A protein surface that mixes oily side chains with polar ones sets a binder two tasks: to cover the hydrocarbon, and to leave amides and charges with water or a hydrogen-bonding partner. The target here, a DUF4142 domain-containing protein from Alphaproteobacteria, offered such a surface, with leucines and a tryptophan set among glutamines and a lysine on its helices. All structures and binding effects described here were predicted by computation, and none was measured.

Target sequence: MRSLAQGLAVATLFASPAFAQIGNPAGTEPDTRQSAPGIPAPHQTNAQDQLFAQQAVIGGMAEVALGKLADRKAHNRAVAEFAGVMIQDHGKANEKLASLAGSARIPLPNEPDAEHKAVHARLERLSGAQFDVAYLEAQVQDHQKTAQLLQWEINSGQDAQLQRFASETLPIVLRHLRMAQDLASQIAGQTPRELAPATTGMGHQDQPRRTR

Starting minibinder, 68 residues: DDEDVDESKYDTDEEFFERMIKHMMRLPPTRRSLRRLARNLQRYARRHGAEDNDDIRGFIRFLESLLA

In silico complex, binder last:
């Protein structure tokens, strides 16, 4: 169940070839370009670009909302500091994405989807170390999914500005993922009781690293 | 669910493709989930003659690249 300790599964998910496809979606209607002076040259936006932006903003809004929850509820100080990074970095990414989607005439949802709202509600009922563990587990899964989404846009998106956004955001998301995995591993080692003699117990208590 | 995709609920290939992208974002980010998603897309493409749909083909190729 604790398969996230080394992040090995994440590394294999991102071992993609440089180009899986340069896609032009069959379902995209011809666009009337609506560029004005000072706006990038007319770009062609396809169904992939629209779905990418819509899913990315859902995830980004959810990350800010969960970060604010964790800023209030985190038991471990390092988790609260991580939550602050999530609010700041995803807030900035959300603003950039909204600007690019506006330029591409992509309608964006105004709120997270039902699944992210359910995660938020579940975490809201937790406290102490249980909150910290559940928050970090959600962070690991959400960042893995976001990295897949970003790679998808990089590999086969058509809108050059959205592809550039995805390329610039992917390393940030991967760094967040490593931070979350490292924190989850450190917190799993902080059980107050540890020590199965001569057994396969891996619950010996490591001191958490203090990075400030 | 692993076998719950009801292909008859989708009026167009584009609607199916959109649902599969949303499904990817909801599934656990595991190799098993990605394999099932790819199989669902491949099955749909065969049954509905959508093997040449660029969105579906491109997404299948992308998923396969993650699984390689």
């Amino acid at each position: 169940m604790r398969s996230l300790a080394q992040g090995l599964a994440v590394a294999t998910l991102f071992a993609s070839p440089a180009f899986a496809q340069i896609g032009n979606p069959a379902g995209t209607e011809p666009d009337t370009r609506q560029s004005a002076p000072g706006i990038p040259a007319p770009h062609q936006t396809n169904a992939q670009d629209q779905l990418f932006a819509q899913q990315a903003v859902i995830g980004g809004m959810a990350e800010v909302a969960l970060g604010k929850l964790a800023d209030r509820k985190a038991h471990n100080r390092a988790v609260a500091e991580f939550a602050g990074v999530m609010i700041q970095d995803h807030g900035k990414a959300n603003e950039k994405l909204a600007s690019l989607a506006g330029s591409a005439r992509i309608p964006l949802p105004n709120e997270p989807d039902a699944e992210h709202k359910a995660v938020h509600a579940r975490l809201e009922r937790l406290s102490g170390a249980q909150f910290d563990v559940a928050y970090l587990e959600a962070q690991v899964q959400d960042h893995q999914k976001t990295a897949q989404l970003l790679q998808w846009e990089i590999n086969s998106g058509q809108d050059a500005q959205l592809q550039r956004f995805a390329s610039e955001t992917l390393p940030i998301v991967l760094r967040h993922l490593r931070m979350a995995q490292d924190l989850a591993s450190q917190i799993a080692g902080q059980t107050p009781r540890e020590l199965a003699p001569a057994t396969t117990g891996m619950g010996h208590q490591d001191q958490p690293r203090r990075t400030r | 669910d692993d076998e719950d995709v009801d292909e008859s609920k989708y009026d167009t290939d584009e609607e199916f493709f959109e649902r599969m992208i949303k499904h990817m974002m909801r599934l656990p980010p595991t190799r098993r989930s990605l394999r099932r998603l790819a199989r669902n897309l491949q099955r749909y493409a065969r049954r509905h003659g959508a093997e040449d749909n660029d969105d579906i083909r491109g997404f299948i190729r992308f998923l396969e690249s993650l699984l390689a």

At the outset, the binder's first helix laid F17 and I21 against target L51 and W152, and M25 against target Q55, K145 and L149. The following loop lay by target K145, while the third helix brought F59 and F62 to target W152.

The first design carried L27V, at a loop leucine whose backbone hydrogen-bonded to target K145. The modelled interaction became much stronger, and this became the working design. Valine kept the same bond while the binder shifted on the target, so the local contacts did not explain the gain.

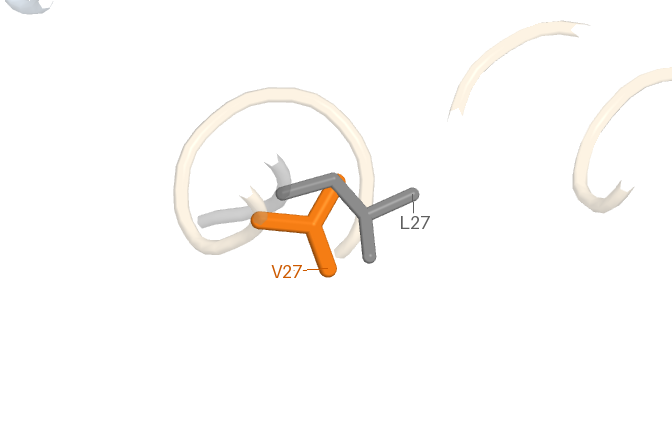
The L27V site, with no target residue near enough to draw; close-ups show old side chains in gray, new ones in orange and target residues in blue. Dashes in these pictures mark polar contacts in a single prediction; the discussion ignores those that don't recur across predictions.

I21V shortened a first-helix isoleucine that by then rested only on target W152. This design ranked far higher, and the edit was kept. Valine reached both L51 and W152 of the target, suggesting that a smaller branched side chain let the helix settle better against this hydrophobic pair.

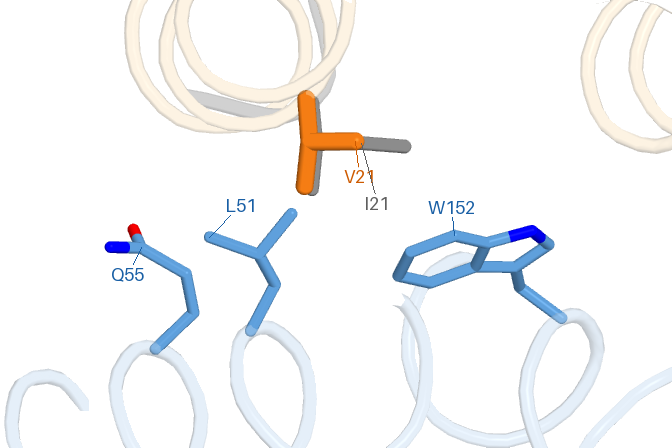
I21V beside target L51, Q55 and W152.

In R19A/P29V/L34R, the original arginine had no stable target partner, the loop proline lay against target Q141, Q144 and K145, and the second-helix leucine met target Q148. The modelled interaction grew stronger, and all three edits entered the working design. Binder A19 stayed uninvolved, V29 covered target Q144, K145 and Q148, and R34 hydrogen-bonded to that same Q148. A better fit around this glutamine may have helped, but no edit could be credited alone.

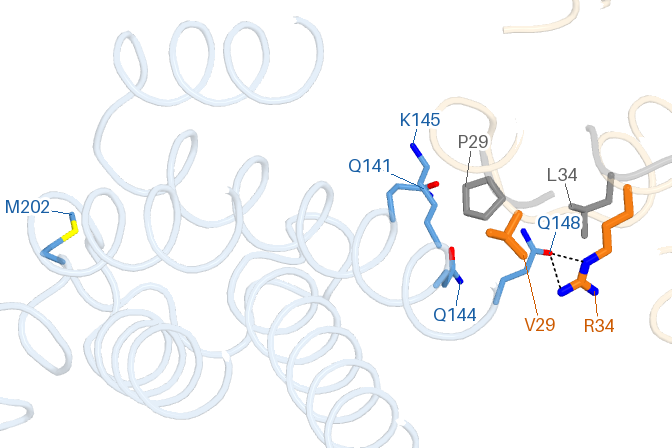
P29V and L34R with target Q141, Q144, K145 and Q148.

F17I removed a first-helix ring that spanned target A47, Q48, L51 and W152. The design ranked lower and was set aside. Isoleucine only grazed target L51, and binder M25 lost touch with target Q55. The patch probably needed the reach and flat face of phenylalanine.

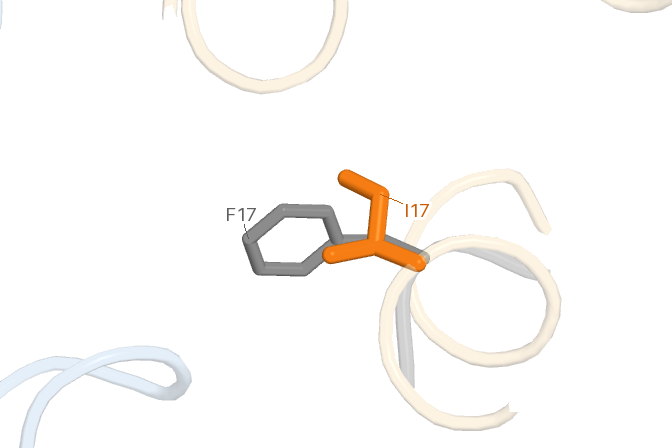
F17I, with the earlier binder overlaid on the new pose and no target residue near enough to draw.

K22Q/M25N/D55Q changed a first-helix lysine that brushed target Q55, a third-helix aspartate that skimmed target A47 and Q48, and the methionine lying across target Q55, K145 and L149. A much weaker modelled interaction left the working design unchanged. The binder sat differently: its Q22 and N25 had no lasting contacts, and its new Q55 hydrogen-bonded to target Q48 and W152. Loss of methionine's packing was a plausible cause, though not an isolated one.

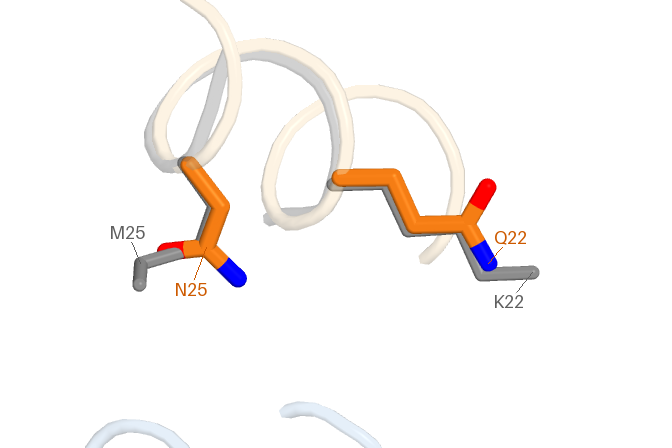
M25N and K22Q, with the earlier binder overlaid on the new pose and no target residue within drawing range.

K22T altered only the lysine that brushed target Q55. The ranking hardly moved, and lysine stayed. Threonine formed a hydrogen bond to that glutamine, perhaps merely replacing similar bonds to water.

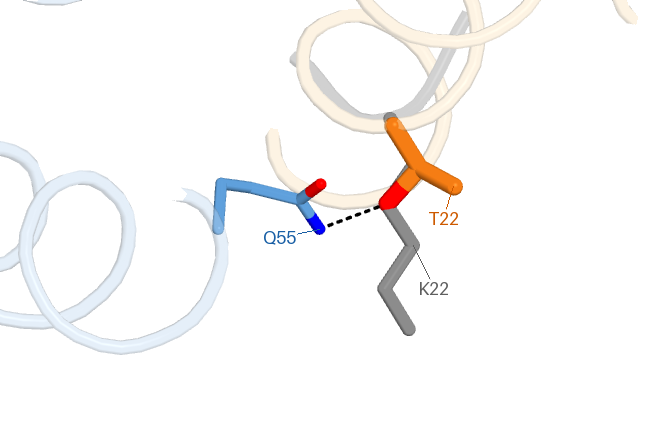
K22T beside target Q55.

M24H/M25Y/V29Q replaced the first-helix methionine resting on target Q148, its neighbour on target Q55, K145 and L149, and the loop valine on target Q144, K145 and Q148. It ranked lower than the working design and was dropped. In a different binding arrangement, H24 hydrogen-bonded to target L149 and W152, Y25 added target H116 to methionine's former partners, and Q29 found no regular partner. The new bonds apparently did not repay the lost loop packing and position 25's backbone bond to target K145, though the edits' effects could not be separated.

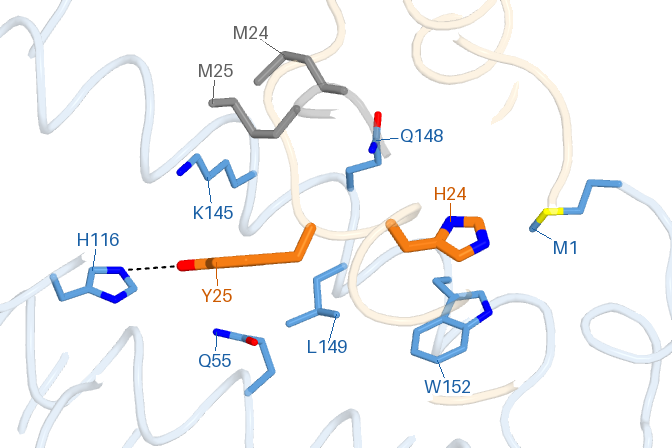
M25Y and M24H near target Q55, H116, K145, Q148, L149 and W152, with the earlier binder overlaid on the new pose.

R34Q put a neutral amide in place of the arginine bonded to target Q148. The modelled interaction was about as strong as before, and arginine was retained. Glutamine preserved the hydrogen bond as the binder shifted, so the positive charge seemed dispensable.

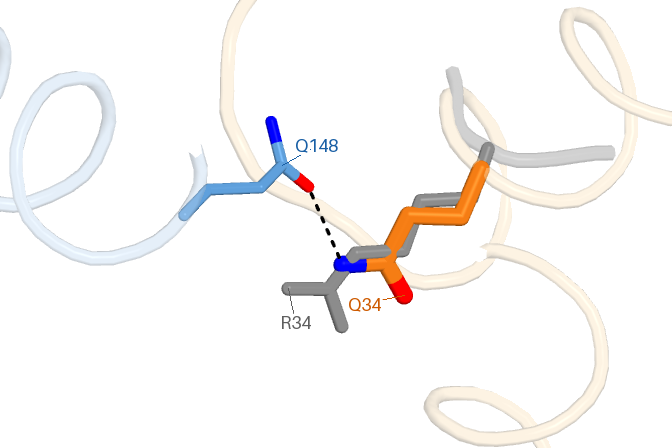
R34Q beside target Q148.

F17N/M25A/R34T exchanged the ring over target L51 and W152, the methionine on target Q55, K145 and L149, and the arginine bonded to target Q148. This design ranked far lower and went no further. It could not be placed reliably on the target, so no new contacts could be assigned. Removing two large hydrophobic side chains together was a likely reason, although each edit's share was unknown.

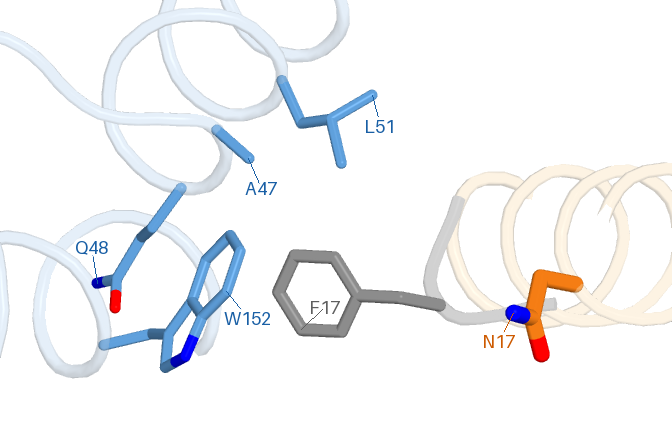
F17N near target A47, Q48, L51 and W152, with the variant overlaid on the earlier pose.

E18S trimmed a first-helix glutamate that leaned on target L51. With the ranking essentially level, the edit was not adopted. Serine touched the same leucine, implying that this contact required neither length nor charge.

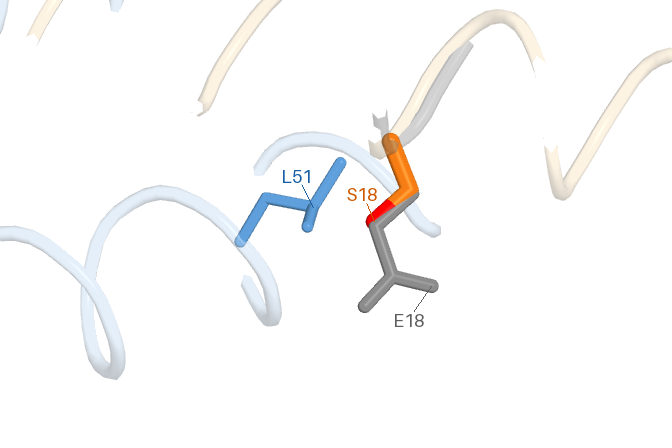
E18S beside target L51.

R34L restored the starting leucine where arginine hydrogen-bonded to target Q148. The modelled interaction changed little, and the working design kept R34. Leucine made only glancing contact with the glutamine, so the bond appeared to be worth little. By inference, the earlier gain from R19A/P29V/L34R owed more to its other edits, of which only P29V lay at the interface.

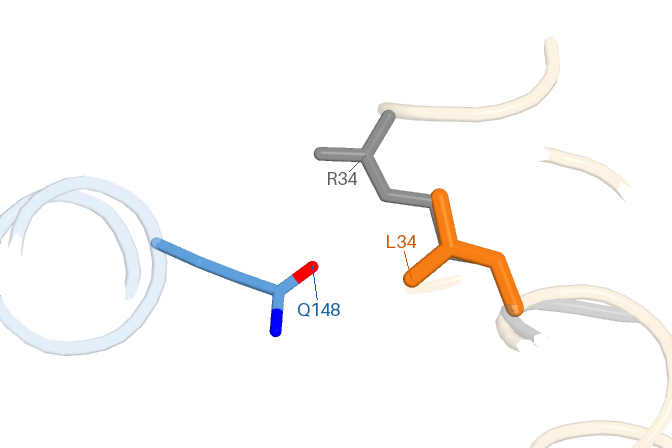
R34L beside target Q148.

F62M substituted a flexible chain for the third-helix ring seated on target Q148, Q151 and W152. The modelled interaction became much weaker, so phenylalanine remained. The binder shifted, and methionine held only target W152. A broad, rigid ring was probably better able to cover the tryptophan and both glutamines at once.

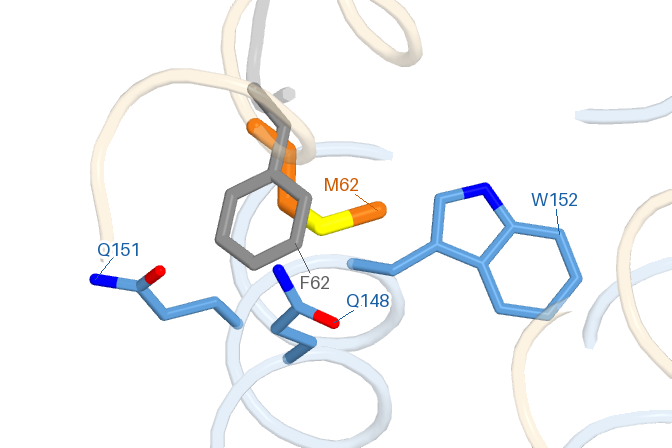
F62M near target Q148, Q151 and W152, with the earlier binder overlaid on the new pose.

F17W/P28Y/F62S changed two phenylalanines that met target W152, along with a loop proline in faint contact with target Q141 and K145. The design ranked far lower and was discarded. The binder lay differently, with W17 on target P171, Y28 reaching target Q144, L177, R178 and Q181, and S62 making no persistent contact. Disrupted aromatic packing around target W152 may have released it, but no single edit could be blamed.

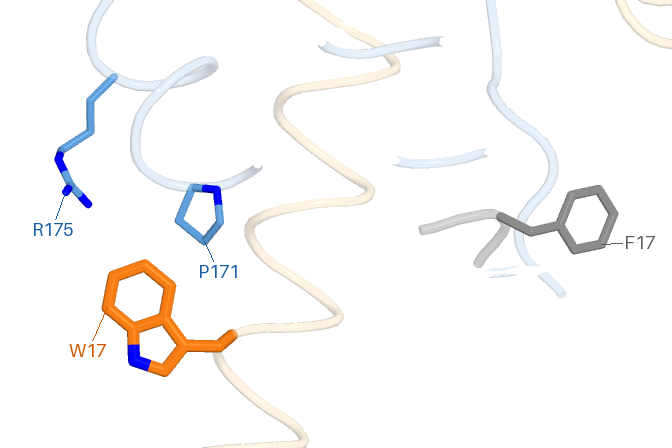
F17W near target P171 and R175, with the earlier binder overlaid on the new pose.

M25E introduced a carboxylate where methionine touched target Q55, K145 and L149 and made a backbone hydrogen bond to the lysine. The result was a far weaker modelled interaction, and methionine was kept. No dependable bound arrangement emerged. Although lysine can pair with an acid, this spot probably favored nonpolar contact with the lysine's hydrocarbon stem and the leucine, consistent with the lower rank of every design that replaced binder M25.

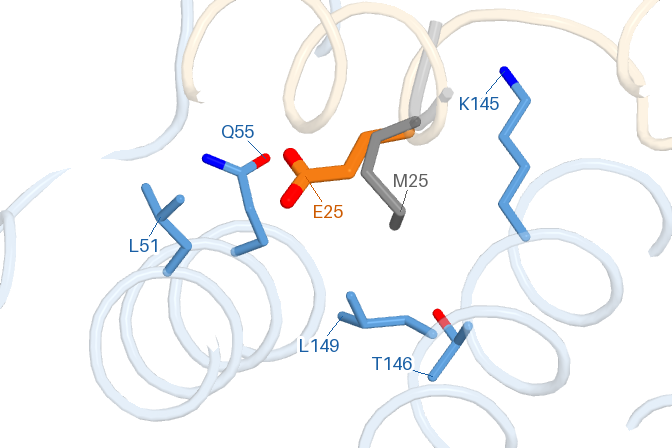
M25E near target L51, Q55, K145, T146 and L149, with the variant overlaid on the earlier pose.

R34H placed an imidazole where arginine bonded to target Q148. It ranked about level with the working design, which stood. Histidine kept the hydrogen bond and binder M24 gained a backbone bond to the same glutamine, while binder V29 and F62 lost contact with it. These changes may have offset one another.

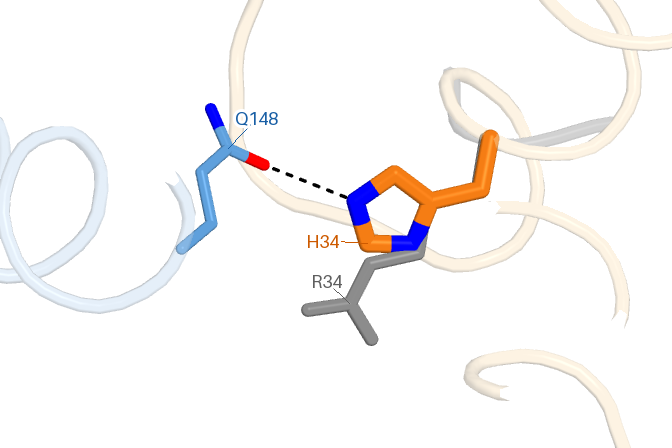
R34H beside target Q148.

The best design overall carried R19A/I21V/L27V/P29V/L34R. It ranked far higher than the start, and its interface was predicted with confidence.

Its sequence: DDEDVDESKYDTDEEFFEAMVKHMMRVPVTRRSRRRLARNLQRYARRHGAEDNDDIRGFIRFLESLLA

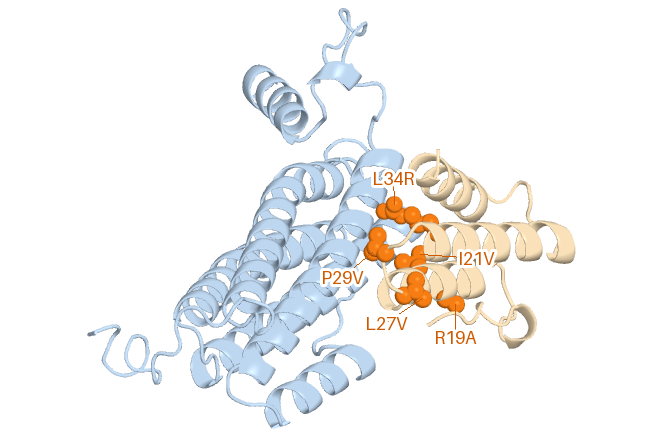
The whole final complex, with the target pale blue, the binder pale orange and side chains that differ from the start as orange spheres.

The predictions favored a binder that gathered nonpolar side chains around target L51 and W152: phenylalanine at binder positions 17 and 62, a compact valine at 21, and F59, which was never varied, alongside. They also favored methionine at 25 against target Q55, K145 and L149, and valine at loop position 27. Valine at 29 was supported only as part of a combined edit.

Binder positions 18, 22 and 34 tolerated the single edits tried, and a hydrogen bond from 22 or 34 to a target glutamine brought no clear predicted benefit. The changes to avoid were polar or charged replacements for binder M25 and the loss of the ring at 17 or 62, even for another hydrophobic side chain.